Q: The target is the large ribosomal subunit protein uL24, from Bacteria candidate phyla.

Target sequence: MRSNKIKTKKLKFHIKKNDLVEVITGEEKERRGRVLEIISEKTMAIVEGINLVKKHQRARSQTKPSGIVTVPAPIHVSNLVLICPKCGKKAKVRMERIENKRVRICRKCGESIE

Starting minibinder: GHHHHEEEYDEEDERFYRKLARIMLKYMKEELEKNGLEEDKETFLEIFDEFAEKFPEFDPEIFRRIFREVLQ

Modelled complex:
């Protein structure tokens, strides 16, 4: 019997730093942000404004301030979809060989994504 | 020369944990500075624990140890 983990293989992982992406699952669904970091070792990304962890930093003494610390947590790229910079739509991306190089092609508008 | 039974962790995972820890610390420090807050290692460890909960494939003991090393 197969594991449900195969959902992580739904999409090719062609997301690069500075791409605009949208979250497709979870509480952040439909939120968009630019990719700040790619963590290729585990196919993860840190996306601006997405998957935020908020913790209240307690005052250690009466002379130290308290406050909220907000940090973007990494998110697996399988939860992201590229937003095509040309047409602005969710890009289902194909890799095409153009002049013996692989190029990302938006399936919606047919333009190359670079 | 001495032979030690010091950790021979999976080096690929260790590089990942160190990279993630450095990235997390970078954004934590930036956020603290923006809000005029002082660095607090206990808060950093609490944020780290919440990150580890989001990634069940992580070994939280190894990740936490490496994060403490990066905090130094």
């Amino acid at each position: 019997m197969r594991s449900n983990k195969i959902k992580t293989k739904k999409l090719k992982f062609h997301i690069k730093k500075n791409d605009l992406v949208e979250v497709i699952t979870g509480e952040e669904k439909e939120r968009r942000g630019r990719v700040l970091e790619i963590i290729s070792e585990k196919t993860m990304a840190i996306v601006e404004g997405i998957n935020l962890v908020k913790k209240h930093q307690r005052a250690r003494s009466q002379t130290k301030p308290s406050g909220i610390v907000t940090v973007p947590a990494p998110i697996h790229v399988s939860n992201l979809v590229l937003i095509c910079p040309k047409c602005g739509k969710k890009a289902k991306v194909r890799m095409e060989r153009i002049e013996n190089k692989r190029v990302r092609i938006c399936r919606k508008c047919g333009e190359s994504i670079e | 020369g001495h032979h030690h039974h010091e950790e021979e962790y999976d080096e690929e995972d260790e590089r990942f944990y160190r990279k993630l820890a450095r990235i997390m610390l970078k954004y934590m420090k930036e956020e603290l500075e923006k809000n005029g807050l002082e660095e607090d290692k206990e808060t950093f460890l609490e944020i780290f624990d919440e990150f580890a909960e989001k990634f069940p494939e992580f070994d939280p003991e190894i990740f936490r140890r490496i994060f403490r090393e990066v905090l130094q």

A: All structures and binding outcomes here are computed predictions, with no affinity measurements behind them.

Q: What happens in the first trial, with binder mutations M24F and F51Y?

A: Predicted binding is about the same. Phe24, in helix 1, rests on the target's Val71, which methionine only grazes. Tyr51, in helix 2, keeps phenylalanine's contacts with the target's Ala73 and Pro74 and adds Val53 and Val71. Binder residues Leu32, Ile47 and Phe58 each give up some packing, which may offset the gains. The starting design remains the parent sequence, the best so far.

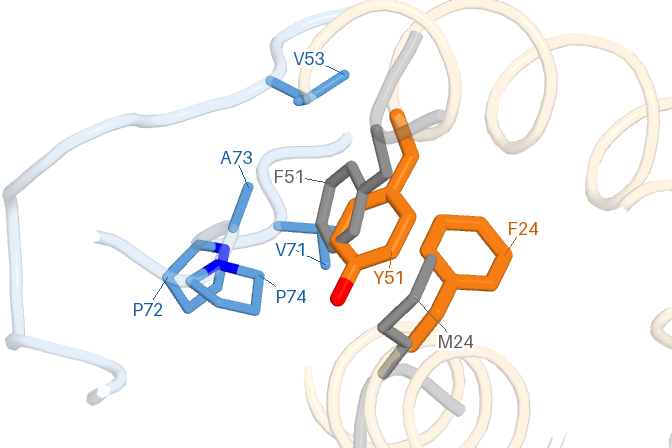
F51Y and M24F near the target's Val53 and Val71 to Pro74, with old side chains gray, new ones orange and target residues blue. In every panel, a dashed line is a polar contact in that particular model; only those that persist from model to model count as bonds in the text.

Q: What does D13Q do in helix 1?

A: It leaves predicted binding essentially unchanged and is not kept. Asp13 forms a salt bridge with the target's Lys42, whereas neutral glutamine hardly reaches it. That charge pair appears dispensable.

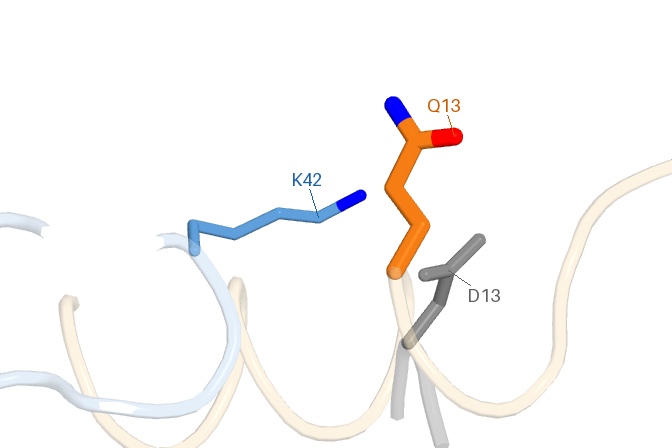
D13Q beside the target's Lys42.

Q: How do E31L and E46S fare together?

A: This design is predicted to bind worse, so both are dropped. In the parent sequence, Glu31 in helix 1 lies against the target's Val69 and Thr70, while Glu46 in helix 2 brushes its Lys55. Removing these negative charges could weaken attraction to a lysine-rich target, but the mutant cannot be placed reliably, and neither mutation can be singled out.

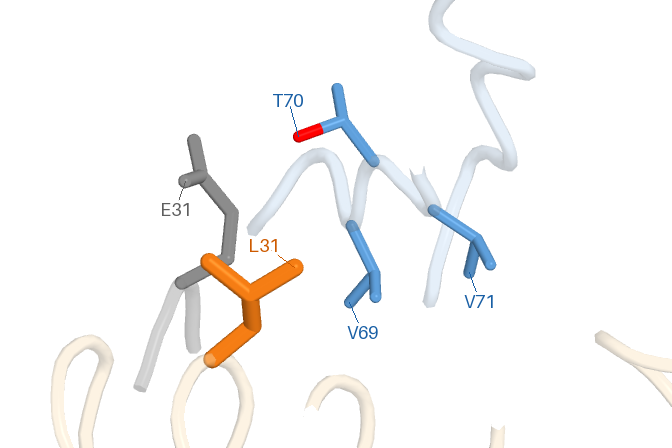
E31L with the target's Val69, Thr70 and Val71.

Q: What about F51I?

A: The binder is predicted to bind better, and this becomes the parent sequence. Phe51 touches the target's Ala73 and Pro74, while the smaller Ile51 touches just Ala73. Elsewhere, the binder's Asp40 packs against target Arg60 and its Phe55 reaches target His76, although its Glu38 loses a salt bridge to target Lys64. A compact, branched hydrophobic residue may let the helix settle more comfortably.

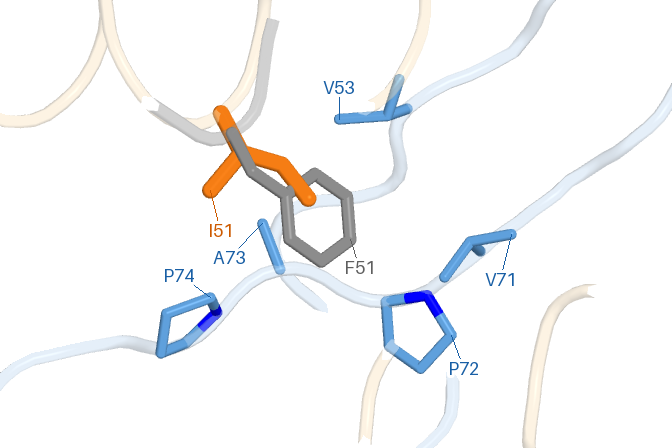
F51I beside the target's Val53 and Val71 to Pro74.

Q: The next trial combines E12K, K26R, T43F and F55N. What is the result?

A: Together they are predicted to bind better, and all four enter the parent sequence. In helix 2, Thr43 packs against and hydrogen-bonds to the target's Gln57; Phe43 trades that bond for a broad contact across its Lys55, His56, Gln57 and Val69. An aromatic ring can cover both valine and the carbon stretches of polar side chains.

Arg26 preserves lysine's salt bridge to target Glu37, and position 12 has no lasting target contact either way. In a binder loop, Asn55 gives up most of phenylalanine's packing on target Met44, Pro74 and His76. Phe43 is a plausible source of the gain, but this trial does not isolate it.

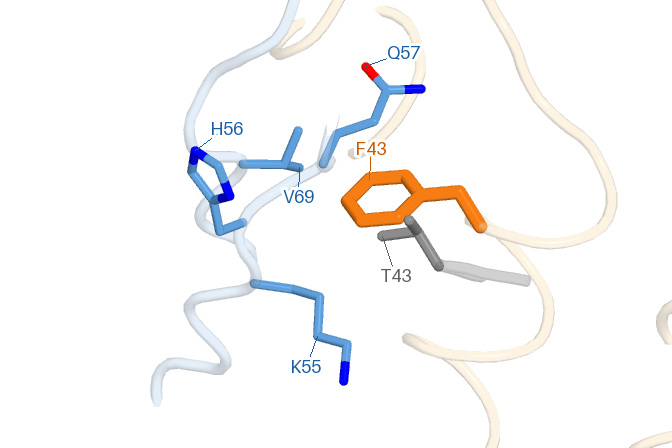
T43F with the target's Lys55, His56, Gln57 and Val69.

Q: Does D40S, in the loop before helix 2, change anything?

A: Predicted binding holds steady, and Asp40 stays. Aspartate and serine both only skim the target's Gln57 in this comparison, so little seems to depend on the charge.

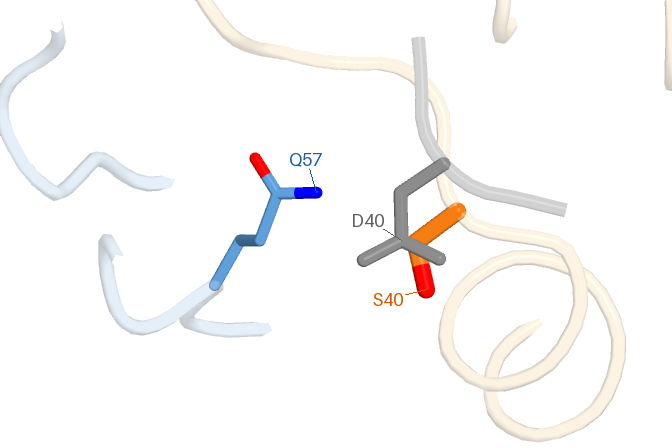
D40S near the target's Gln57.

Q: What comes of K19R, M24Y, L37G and E38K?

A: The set is predicted to bind about as well as the parent sequence and is not adopted. In helix 1, Arg19 retains the salt bridge to target Glu41 and adds a hydrogen bond to the backbone of target Ile38. Tyr24 extends methionine's contact with target Ile46 to Val71, Pro72 and Pro74, and hydrogen-bonds to the Pro72 backbone.

In the loop, Gly37 loses leucine's packing along target Pro65, Ser66 and Gly67. Lys38 keeps the backbone hydrogen bond to target Gln57 but puts a positive charge near the target's Arg60. Gains and losses may cancel.

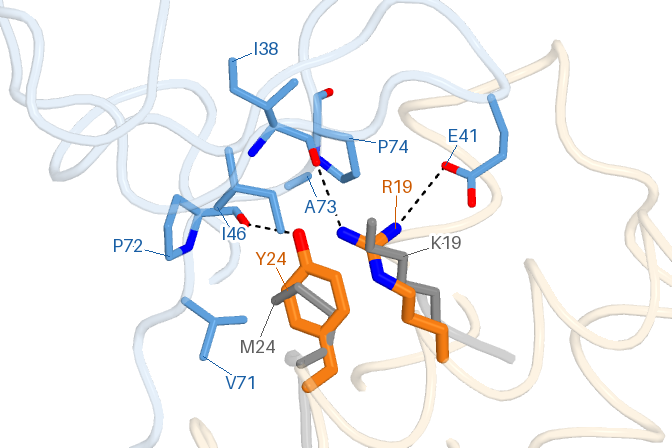
M24Y and K19R with the target's Ile38, Glu41, Ile46 and Val71 to Pro74.

Q: And F48V in helix 2 with P60R in helix 3?

A: The pair is predicted to bind better and is carried into the parent sequence. Neither position holds a steady contact with the target, before or after, and the binder's Leu20 even loses its packing on target Ile39. The contacts do not explain the gain, though an effect on the binder's own fold is possible.

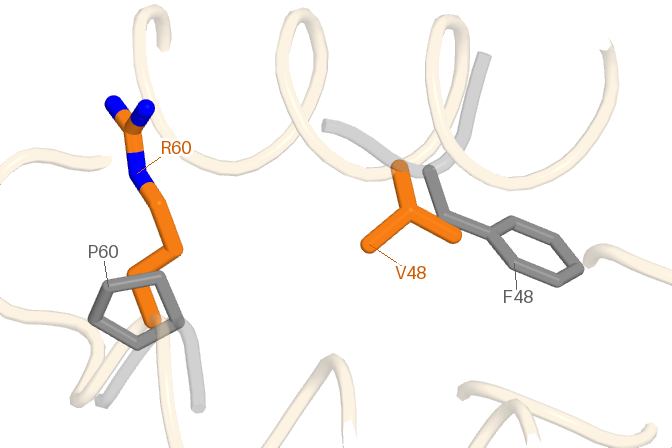
F48V and P60R, with no target residue close enough to be drawn.

Q: How does a trial with F16D, E31Y, D40T and F43N turn out?

A: It is predicted to bind far worse and is discarded. In the parent sequence, Phe16 in helix 1 covers the target's Ile39, Glu41, Lys42 and Met44, and Phe43 spans its Lys55 to Gln57 and Val69. Glu31 rests on target Val69 and Thr70, and Asp40 here pairs with target Arg60. Replacing both phenylalanines with small polar residues plausibly removes important nonpolar packing, but no trustworthy pose emerges, and the effects cannot be separated.

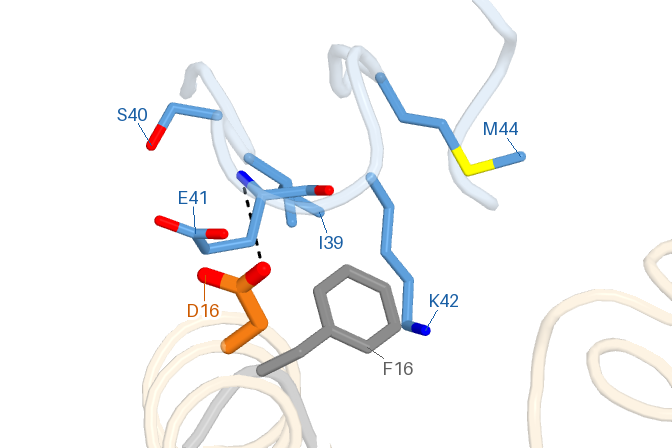
F16D beside the target's Ile39 to Lys42 and Met44.

Q: What does M24F do on its own?

A: Predicted binding is worse, so Met24 stays. Methionine only grazes the target's Ile46 and Pro72, whereas the ring presses on Ile46 and the stretch from Val71 to Pro74. Meanwhile, the binder's Leu20 and Ile51 both lose contact with target Pro74. The ring may displace useful neighbours, a cost that accompanying mutations could have masked in the earlier trials with aromatics here.

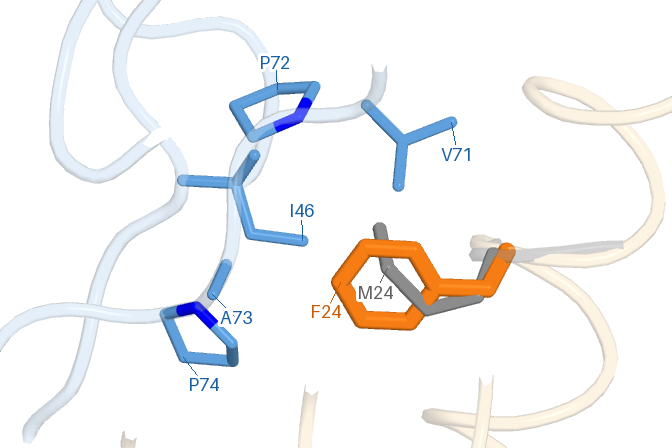
M24F with the target's Ile46 and Val71 to Pro74.

Q: What happens with F16G, Y17W, I47L and F58N?

A: The combination is predicted to bind much worse, and none of it is kept. Gly16 has no side chain to cover the target's Ile39 and Met44, and glycine can also loosen a helix. Asn58, in a loop, loses phenylalanine's packing on target Met44 and Pro74. Leu47 retains isoleucine's contact with target Lys55 but not Val69. Trp17 does reach target Lys42, which tyrosine does not. Lost hydrophobic coverage is a likely cause, though no one mutation can be blamed.

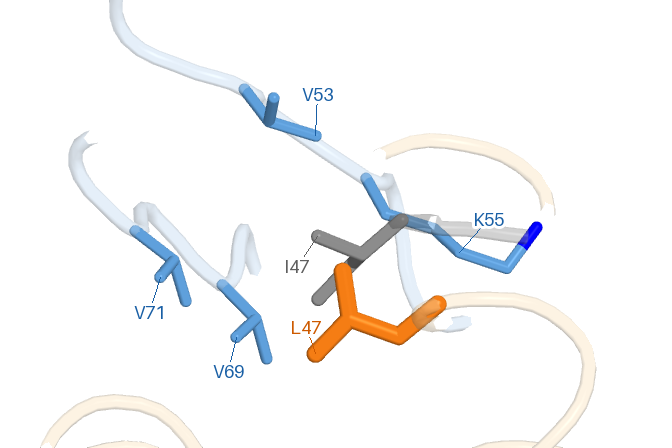
I47L among the target's Val53, Lys55, Val69 and Val71.

Q: What about F43S, E46D, I47V and N55L?

A: The outcome is far worse predicted binding, and the parent sequence stands. Ser43 hydrogen-bonds to the target's Gln57 but abandons the ring's contacts with Lys55, His56 and Val69. Asp46 packs more closely on target Lys55 than glutamate does, and Val47 keeps isoleucine's partners, Lys55 and Val69. Leu55 touches target Met44 but cannot make asparagine's hydrogen bond to the Pro74 backbone. This fits an important role for Phe43, without separating it from the other mutations.

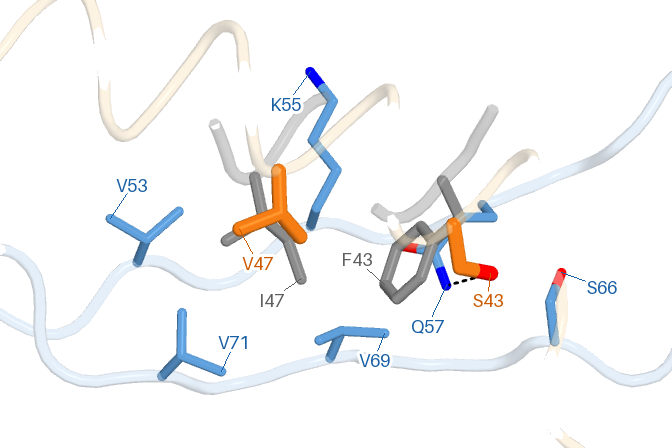
F43S and I47V, with the old binder laid onto the new pose, near the target's Val53, Lys55, Gln57, Ser66, Val69 and Val71.

Q: How does I51Y compare?

A: Tyrosine is predicted to bind worse, so isoleucine remains. Ile51 here sits on the target's Ala73 and Pro74. Tyr51 adds Val53, Val71 and Pro72, including a hydrogen bond to the Pro72 backbone, but the binder's Leu32 and Ile47 come off target Val69. Since isoleucine also outperforms phenylalanine, a ring here probably disturbs the wider fit.

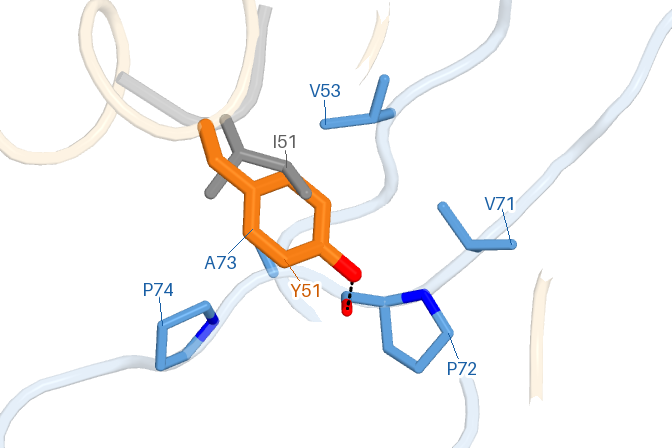
I51Y beside the target's Val53 and Val71 to Pro74.

Q: What is the effect of L32M with F44M?

A: Predicted binding shows no real change, and neither is retained. Met32, in helix 1, lies on the target's Val69 just as leucine does. Position 44, in helix 2, makes no lasting target contact with either side chain.

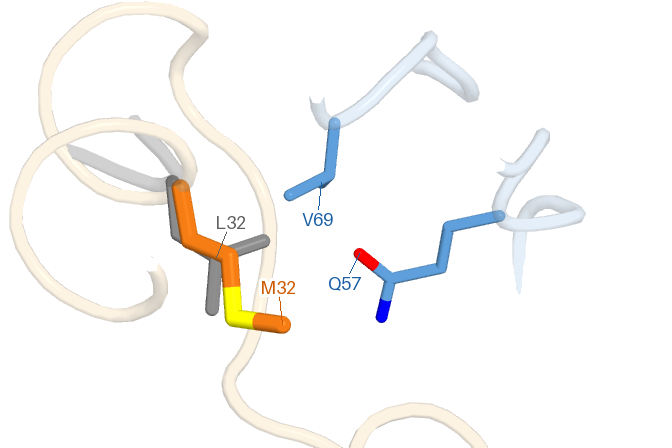
L32M near the target's Gln57 and Val69.

Q: And E6Y, in the loop near the binder's N-terminus?

A: It is predicted to bind much like the parent sequence, so Glu6 stays. Neither glutamate nor tyrosine steadily engages the target from there.

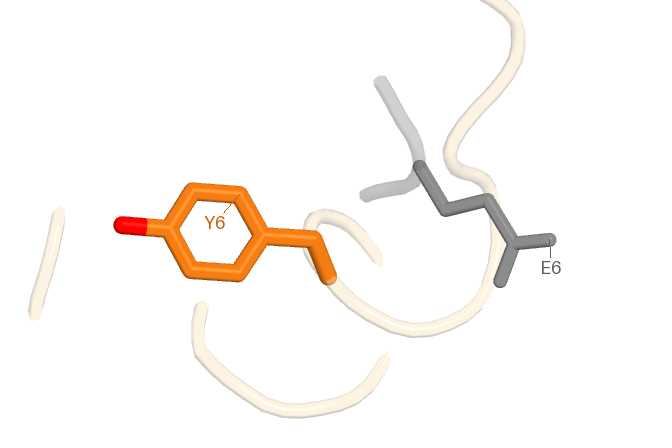
E6Y, with the old binder laid onto the new pose and no target residue close enough to be drawn.

Q: What does L32M do alone?

A: Again, predicted binding is about the same, and Leu32 stays. Both side chains meet the target's Val69, suggesting that either of these similarly sized hydrophobic residues will serve.

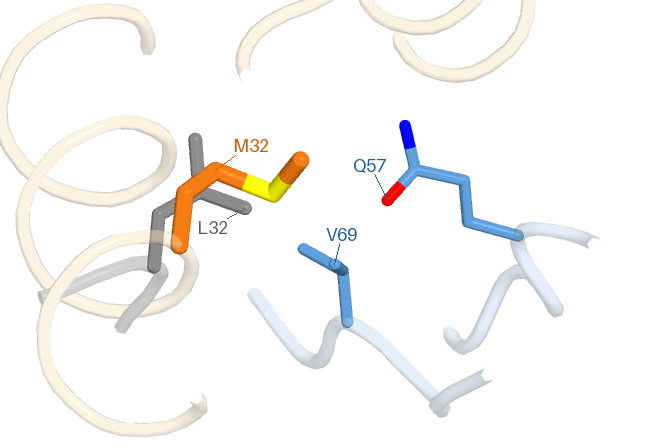
L32M with the target's Gln57 and Val69.

Q: Which design is best overall?

A: It is the parent sequence carrying E12K, K26R, T43F, F48V, F51I, F55N and P60R. It is predicted to bind far better than the starting design, with a confidently modelled interface.

Final sequence: GHHHHEEEYDEKDERFYRKLARIMLRYMKEELEKNGLEEDKEFFLEIVDEIAEKNPEFDREIFRRIFREVLQ

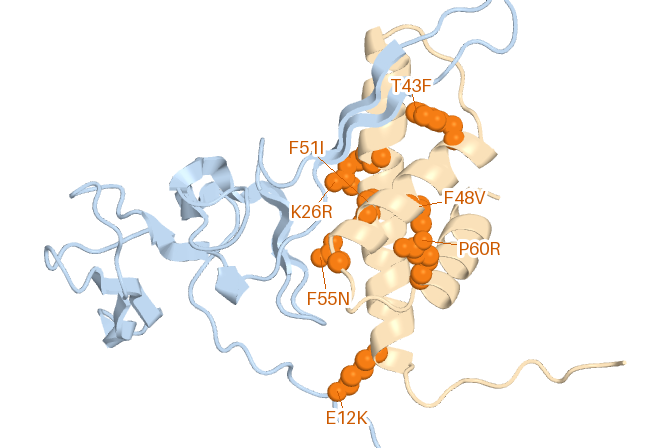
The whole final complex, with the target pale blue, the binder pale orange and side chains that differ from the start as orange spheres.

Q: What does this target want from a binder?

A: The predictions favor hydrophobic coverage of its strands and neighbouring loops. Binder Phe16 covers target Ile39 and Met44, Phe43 spans target Lys55 to Gln57 and Val69, and Phe58 lies on target Met44 and Pro74. The evidence for these rings comes from combined mutations. Binder Leu20, Ile23, Tyr27, Leu32, Leu37 and Ile47 extend the packing. Position 51 does best with compact isoleucine, and position 24 with methionine.

Among polar contacts, binder Arg26 pairs with target Glu37, Glu50 with target Lys55, and Asn55 hydrogen-bonds to the target's Pro74 backbone. The charges on binder Asp13 and Asp40 appear optional. Binder Val48 and Arg60 are favored together despite lying off the interface.

The predictions argue against small or polar replacements at binder positions 16, 43 and 58, and against rings at 24 or 51, where added contacts come with lost packing elsewhere. They also suggest caution in replacing Glu31, since both combinations that do so lose a reliable pose.